# Mutating a nanobody against pyridoxamine 5'-phosphate oxidase

The target is a protein from Actinomycetota annotated as a pyridoxamine 5'-phosphate oxidase, and the sequence used here may be just one domain of it.

Target sequence: MEIDEARMEVLSEQECLKLLGSVAVGRVVYTVRALPAVQPVNFVVDSGGVVFRTGEGTKFALAVRGAIVAFEADEFDLENRTGWDVTVTGHAREIHDPQEVARLRRVLRPWAPGVKEHFIRIAPEIVTGRRLVRPAVEAPAEER

The binder is a 112-residue nanobody. Its residues are numbered sequentially along the chain, not by an antibody convention.

Starting binder: EVQLVESGGGLVQAGGSLRLSCVASGIIVEKFLMAWYRQPPGNERDWVATIRRLSIDYADSVKGRFTVSRDNAKNTLYLQMNSLEPEDTATYYCWDQFSQIWGQGTLVTVSS

Predicted complex (target, then binder):
């Protein structure tokens, strides 16, 4: 019986969210004027959802508020050809609670200059992810 | 399951130094967003510092006096506290943003 050197494993929601917690940047996929658009964002996983910041009244901020969007993050090790990707799809809604905003401001620092005072959470309504793994070395990688 | 265990608190005179440790399990300190908070006697918890994968932020009240660092091999977060003042007296907590788990805390008392 041969063991595949690489395969894609489907991840549970819990595994997906934990992996998202280990990286700092992802991308929001949204719709504007019936066309797909993509915006990289600095984010955190908070209360099970994806939280990012936006500027006031930006096209991006207006397009995502109250909309269903997707969010994707990944990490790949190019040398070992392993890695994972996770997608979260759900409604994006602004966080208004002042105590929550104050806490999140300390957690989520914008990487680009500018005022980004609005916090958006994407509810994890659909969470999917996959991991590209290689089996542990159990047998020589020799012929046949 | 995430667990955080703080240690290193104690009694120290004003102007002194102390290093706190937070040993983590269930998360990787190198990759997860973590923070130090403190709770002065009779008050709410105050934010002290946040450590991210590539950056660290400090509360204004501790900038230049406190330094956060980590030892990835030991999965441990540190808080080096220098030039301590009586106002720094508090129970210090380690916090993991993802799990929102707190440690049990370690008491620091700064005498004048």
């Amino acid at each position: 019986m041969e063991i595949d050197e690489a395969r894609m494993e489907v991840l549970s929601e819990q595994e997906c969210l934990k992996l998202l917690g280990s990286v700092a940047v992802g991308r929001v996929v949204y719709t504007v004027r019936a066309l797909p658009a993509v915006q990289p964002v600095n984010f955190v996983v908070d209360s099970g959802g994806v939280v990012f910041r936006t500027g006031e009244g930006t096209k991006f901020a207006l397009a995502v508020r109250g909309a269903i969007v997707a969010f994707e993050a990944d990490e790949f090790d190019l040398e070992n050809r392993t890695g994972w990707d996770v997608t979260v799809t759900g409604h994006a809604r602004e966080i208004h609670d002042p105590q929550e905003v104050a806490r999140l401001r300390r957690v989520l620092r914008p990487w680009a200059p500018g005022v980004k005072e609005h916090f958006i959470r994407i509810a994890p309504e659909i969470v999917t992810g996959r991991r590209l793994v290689r089996p542990a070395v159990e047998a020589p990688a020799e012929e046949r | 399951e995430v667990q955080l265990v703080e240690s290193g608190g104690g009694l120290v005179q004003a102007g002194g130094s102390l290093r706190l440790s937070c040993v983590a399990s269930g998360i990787i300190v190198e990759k997860f967003l973590m923070a130090w908070y403190r709770q002065p006697p009779g008050n709410e918890r105050d934010w002290v510092a946040t450590i991210r994968r590539l950056s660290i932020d400090y509360a204004d009240s501790v900038k230049g006096r406190f330094t956060v660092s980590r030892d990835n091999a030991k999965n441990t977060l540190y808080l080096q506290m220098n030039s301590l003042e009586p106002e720094d007296t508090a129970t210090y907590y380690c916090w993991d943003q993802f799990s929102q788990i707190w440690g049990q805390g370690t008491l620091v008392t700064v005498s004048s």

The site on the target includes helical residues (L17, K18, G21, S22, R106, V107), strand residues (V44, V45, D46, E75) and loop residues (V23, A24, R109, W111). It offers a mix of nonpolar surface, charged side chains and exposed backbone.

None of these binders has been made or tested, so every structure and binding effect described here is a prediction. Each variant is built from the current lead, the best design so far, and compared with it.

## S99N/Q100N

What happens when two neighboring CDR3 residues both become asparagine? Predicted binding is improved, and S99N/Q100N becomes the current lead.

Binder position 99 has no lasting target contact before or after, while the shorter N100 gives up the hydrogen bond Q100 makes to target D46. Elsewhere, binder R52 trades hydrogen bonds with the target backbone at R106 and V107 for others at V23 and F43, and settles against A24. Binder G26 loses its backbone hydrogen bond to target K18. The rearrangement at R52 may account for the gain, but neither mutation can be credited alone.

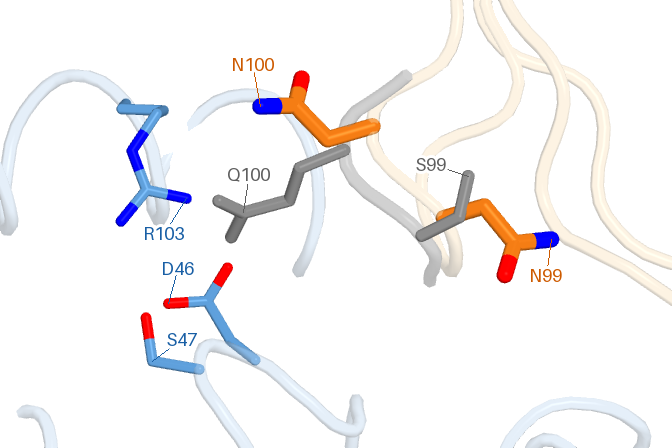
S99N/Q100N near target D46, S47 and R103, with old side chains in gray, new ones in orange and target residues in blue. These views use one predicted model apiece and draw its polar contacts as dashes; a bond that most other predictions lack is treated as absent in the text.

## K31M

Can methionine stand in for this CDR1 lysine? K31M is computed to be strongly unfavorable.

Binder K31 rests against target S22 and forms a salt bridge with E75. Methionine has a similar reach but no charge, and the model no longer places the binder reliably. Losing the charge near E75 is a plausible cause.

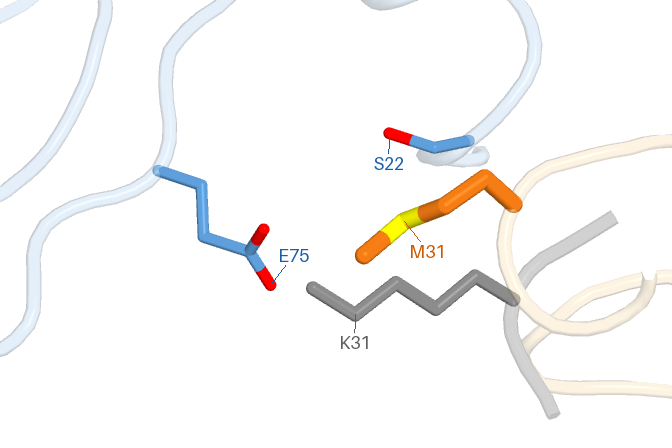
K31M beside target S22 and E75.

## L33M

Does exchanging one nonpolar side chain for another matter here in CDR1? With L33M, the binder is far less likely to bind, by the model.

Binder L33 lies against target V107, while the methionine variant has no dependable binding position. Both residues are hydrophobic, so the compact, branched shape of leucine may be what suits this spot.

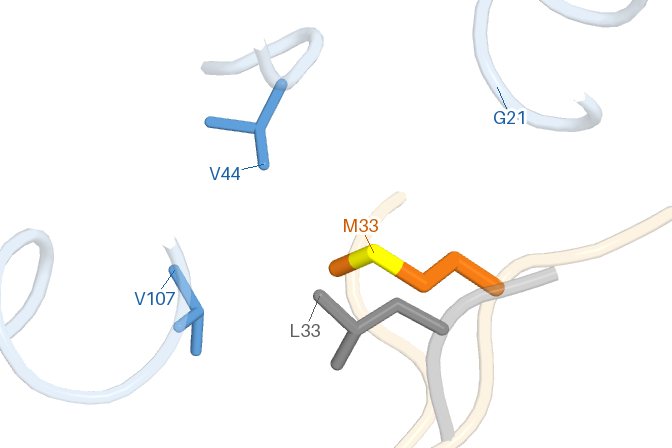
L33M among target G21, V44 and V107.

## R52Y/F98L

How does a tyrosine in CDR2 fare together with a leucine in CDR3? The calculation heavily disfavors R52Y/F98L.

Binder R52 donates hydrogen bonds to the target backbone at V23 and F43, and binder F98 covers target L17, K18, G21 and V45. The variant stiffens the first side chain and shrinks the second, and its placement becomes uncertain. Either mutation could be responsible.

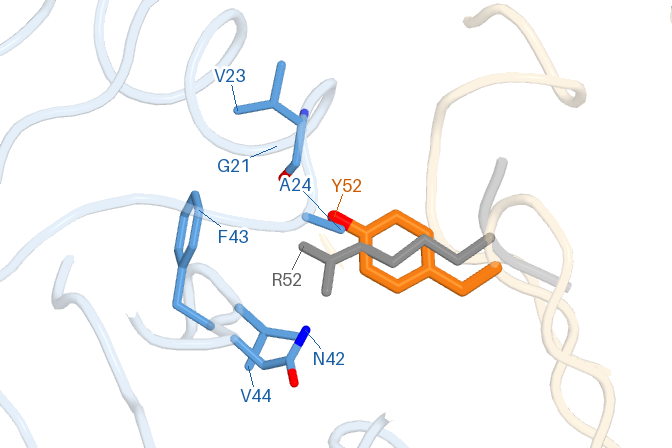
R52Y near target G21, V23, A24, N42, F43 and V44.

## F98Y

What does adding a single hydroxyl to this CDR3 ring do? F98Y sharply reduces predicted binding.

The ring of binder F98 sits on a largely nonpolar patch formed by target L17, G21, V45 and the hydrocarbon stem of K18. With tyrosine, no convincing complex emerges. The hydroxyl may crowd the patch or be buried without a hydrogen-bond partner.

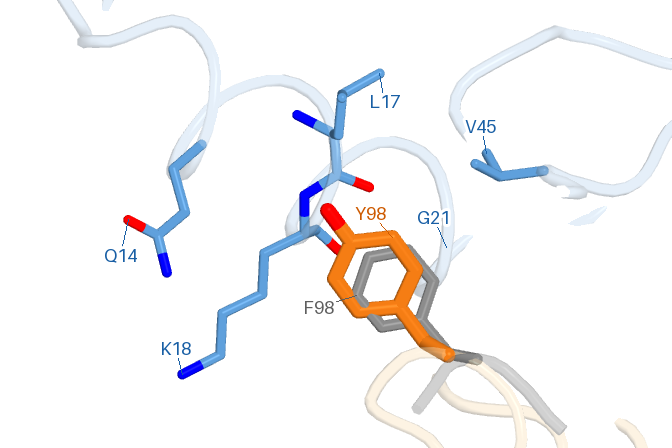
F98Y with target Q14, L17, K18, G21 and V45.

## F98I

Would a purely aliphatic residue serve at the same position? F98I is computed to be very unfavorable.

Isoleucine keeps the hydrophobic character, yet the binder has no clear seat on the target. A smaller, beta-branched side chain probably cannot span target L17, K18, G21 and V45 as the flat ring does.

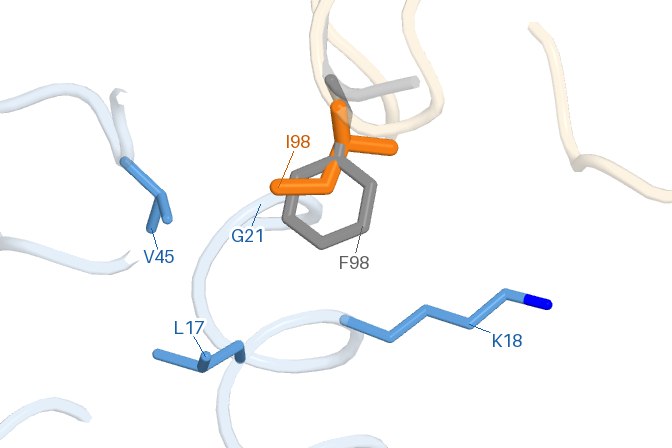
F98I with target L17, K18, G21 and V45.

## K31L

How does leucine compare with lysine at this CDR1 position? Predicted binding is greatly reduced by K31L.

Leucine might still touch target S22, but it cannot pair with E75, and the modelled complex is unreliable. Two uncharged replacements now give the same result, which suggests that this lead benefits from lysine's positive charge.

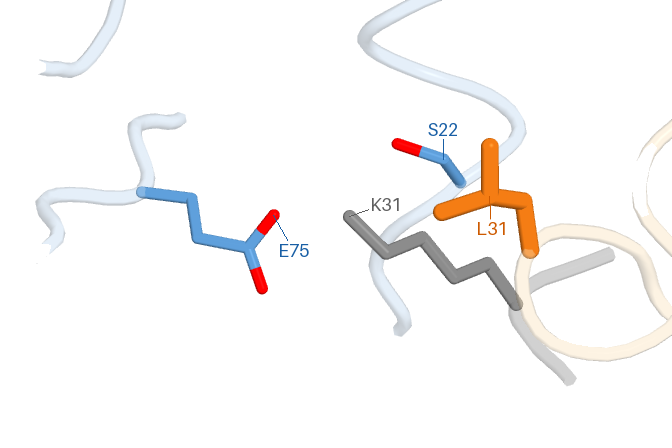
K31L, laid onto the earlier design's pose, beside target S22 and E75.

## G26R/R52I

What if CDR1 gains an arginine while CDR2 loses one? By the model, G26R/R52I is much less likely to bind.

Binder G26 only grazes target K18, and arginine there could bring like charges together. Isoleucine at binder position 52 has no side-chain donor for the target backbone at V23 and F43. The model cannot settle on a complex, and the two possible causes cannot be separated.

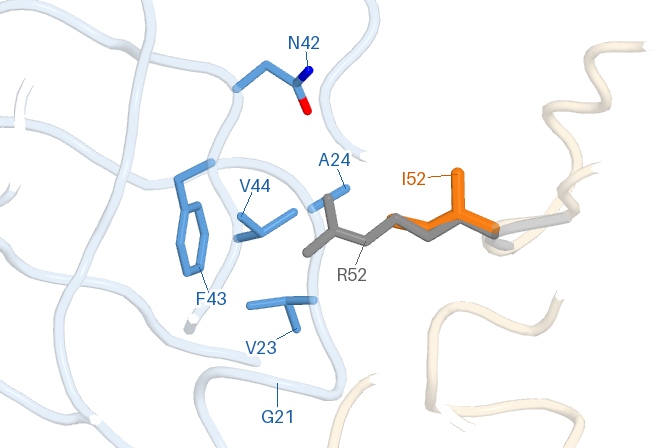
R52I, laid onto the earlier design's pose, near target V23, A24, N42 and F43.

## R52Q

How does glutamine do in place of this CDR2 arginine? R52Q is favored by the calculation and is carried forward in the current lead.

Binder Q52 keeps the contact with target A24 but lacks arginine's hydrogen bonds to the backbone of V23 and F43. The contacts alone therefore do not explain the gain. A smaller, neutral side chain may be easier to bury here.

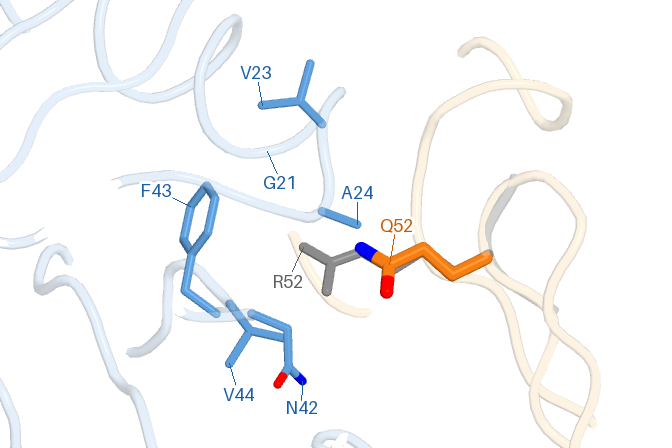
R52Q near target G21, V23, A24, N42, F43 and V44.

## Q52K/D57T

What comes of placing both a lysine and a threonine in CDR2? Predicted binding drops steeply with Q52K/D57T.

Lysine returns a positive charge to the binder position beside target A24. Threonine removes the acid with which binder D57 forms a salt bridge to target R109. The variant has no well-defined placement, and although the lost salt bridge is a reasonable suspect, it is not tested alone.

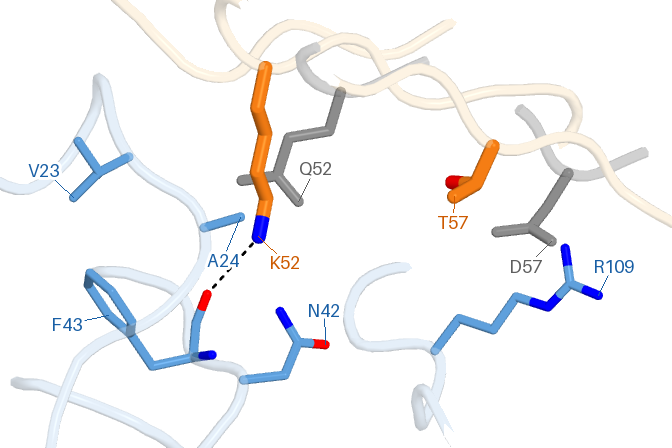
Q52K/D57T with target V23, A24, N42, F43 and R109.

## G26A/R53K

How do two conservative mutations, one in CDR1 and one in CDR2, play out? G26A/R53K is strongly disfavored by the calculation.

Binder R53 both hydrogen-bonds to the backbone of target S22 and pairs with E75. Lysine keeps the charge but lacks the broad guanidinium group that can serve two partners. Alanine at binder position 26, on the fringe near target K18, may restrict the loop. Either could explain why the binder's position becomes doubtful.

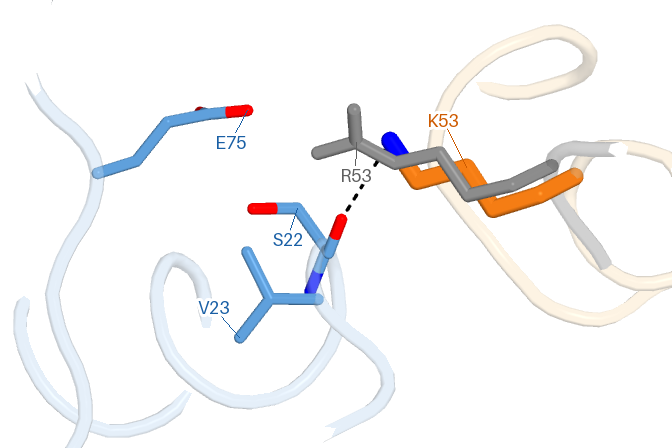
R53K beside target S22, V23 and E75.

## L33F

What is the effect of an aromatic ring in place of this CDR1 leucine? The binder carrying L33F is far less likely to bind, by the model.

Leucine's contact with target V107 gives way to a complex that cannot be placed with confidence. Taken with L33M, this suggests a space that fits leucine closely and takes neither a longer chain nor a bulkier ring.

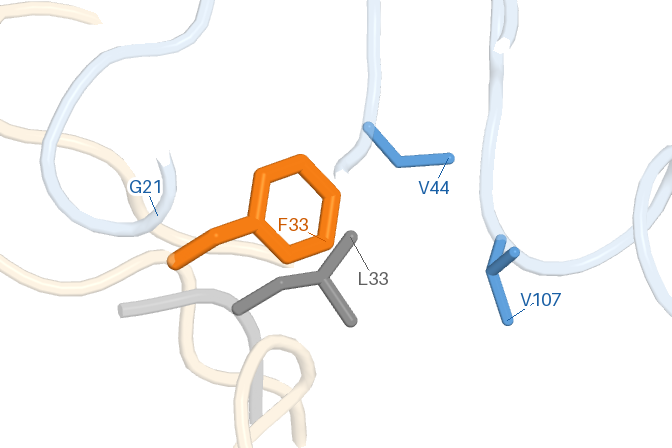
L33F among target G21, V44 and V107.

## S55L

What happens when a small polar CDR2 residue becomes leucine? S55L is computed to be favorable and joins the current lead.

Binder S55 has no consistent target contact, whereas L55 reaches target W111, whose indole ring is a natural partner for a nonpolar side chain. Binder Q52 also gains hydrogen bonds to the target backbone at G21 and V23. The new hydrophobic contact may steady CDR2 in a position that allows these bonds.

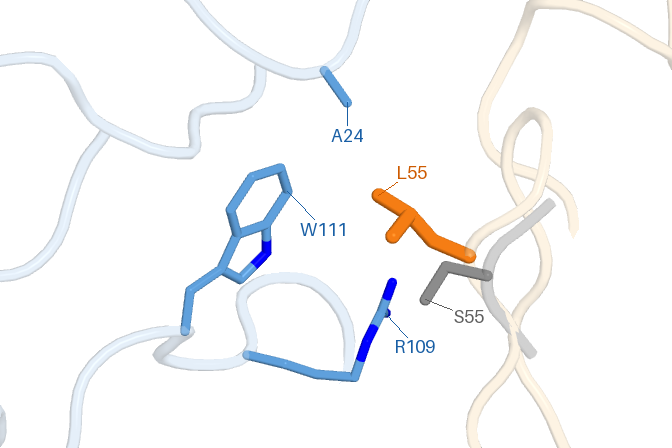
S55L near target A24, R109 and W111.

## F98V

How does the current lead respond to valine in place of this CDR3 phenylalanine? Predicted binding is much reduced with F98V.

Binder V98 still touches target G21 and V45 but no longer reaches L17 or K18. Binder Q52 loses both of its hydrogen bonds to the target backbone, and a regained bond from binder G26 to target K18 does not appear to compensate. As with isoleucine, the side chain seems too small for the patch.

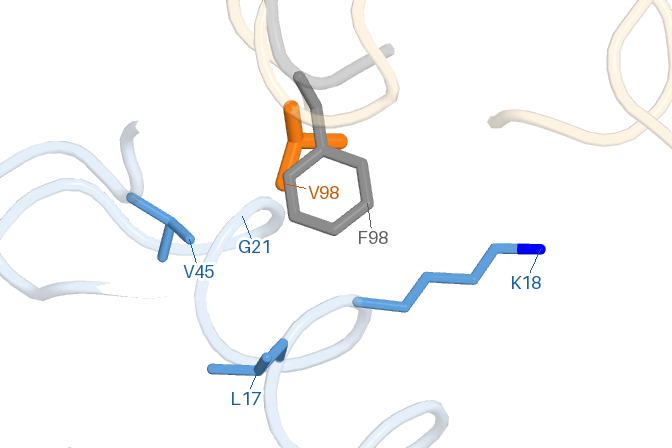
F98V with target L17, K18, G21 and V45.

## L55G

What does removing this CDR2 side chain altogether do? The calculation disfavors L55G by a wide margin.

The contact with target W111 disappears, and binder G55 merely brushes target R109. Binder Q52 leaves target G21, V23 and A24 for a hydrogen bond to the backbone of V107, while binder L54 moves against target A24 and N42. This reshuffling supports the idea that L55 anchors the loop, though glycine's flexibility may also contribute.

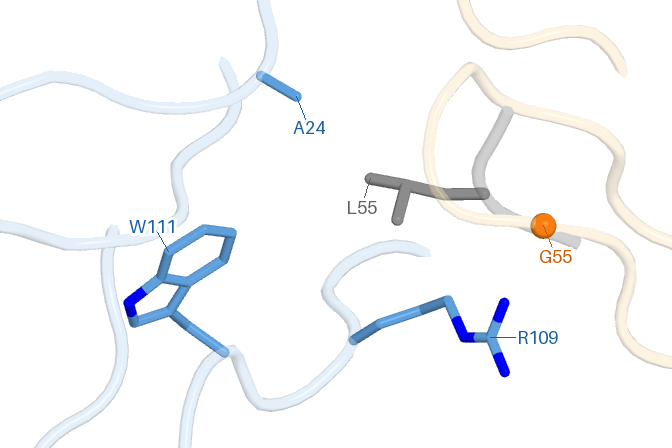
L55G near target A24, R109 and W111.

## T50E

How does an acidic residue fare in place of this CDR2 threonine? T50E is computed to be highly unfavorable.

In the current lead, binder T50 makes only glancing contact with target R106 and R109. Glutamate might be expected to pair with one of them, but it lies against the nonpolar target V107 and forms no salt bridge. Burying an unpaired charge is the likely cost.

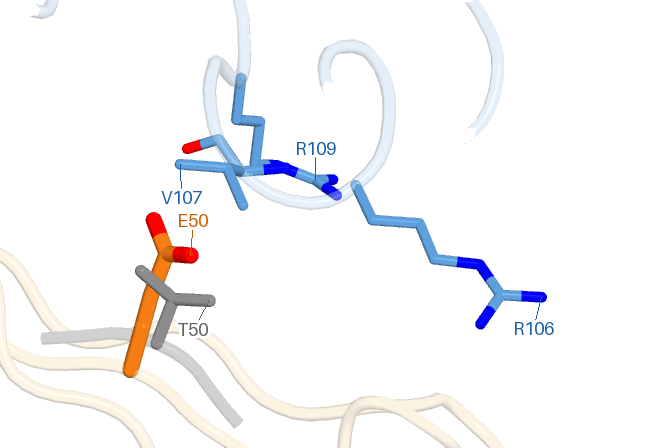
T50E with target R106, V107 and R109.

## The resulting design

The best design overall carries R52Q/S55L/S99N/Q100N. Its predicted binding is greatly improved over the start, and its interface is modelled with confidence.

Final binder: EVQLVESGGGLVQAGGSLRLSCVASGIIVEKFLMAWYRQPPGNERDWVATIQRLLIDYADSVKGRFTVSRDNAKNTLYLQMNSLEPEDTATYYCWDQFNNIWGQGTLVTVSS

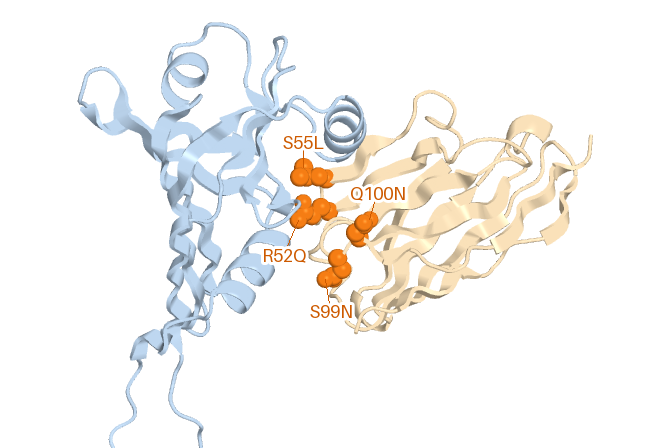
The whole final complex, with the target in pale blue, the binder in pale orange and the side chains that differ from the start as orange spheres.

## What this target wants from a binder

The predictions favor closely fitted hydrophobic contacts. Binder F98 covers target L17, K18, G21 and V45, binder L33 meets target V107, and binder L55 reaches target W111. Binder F32 (against target K18, G21 and S22), W47 (against R106) and W95 (against V107) add further contact, although they are never varied.

Among the polar positions, the model prefers neutral glutamine to arginine at binder position 52, where it can bond to the target backbone at G21 and V23. Binder Q97 bonds to the backbone of target V45. Binder R53 and D57 form salt bridges with target E75 and R109, though both are only mutated alongside other residues. Lysine is favored at binder position 31, but in the final model it touches target S22 without its earlier salt bridge, so the role of its charge remains uncertain.

The predictions argue against tyrosine or smaller aliphatic residues at binder position 98, methionine or phenylalanine at 33, nonpolar replacements at 31, glycine at 55 and glutamate at 50. At this site, even a chemically similar side chain can carry a large computed penalty when its shape differs.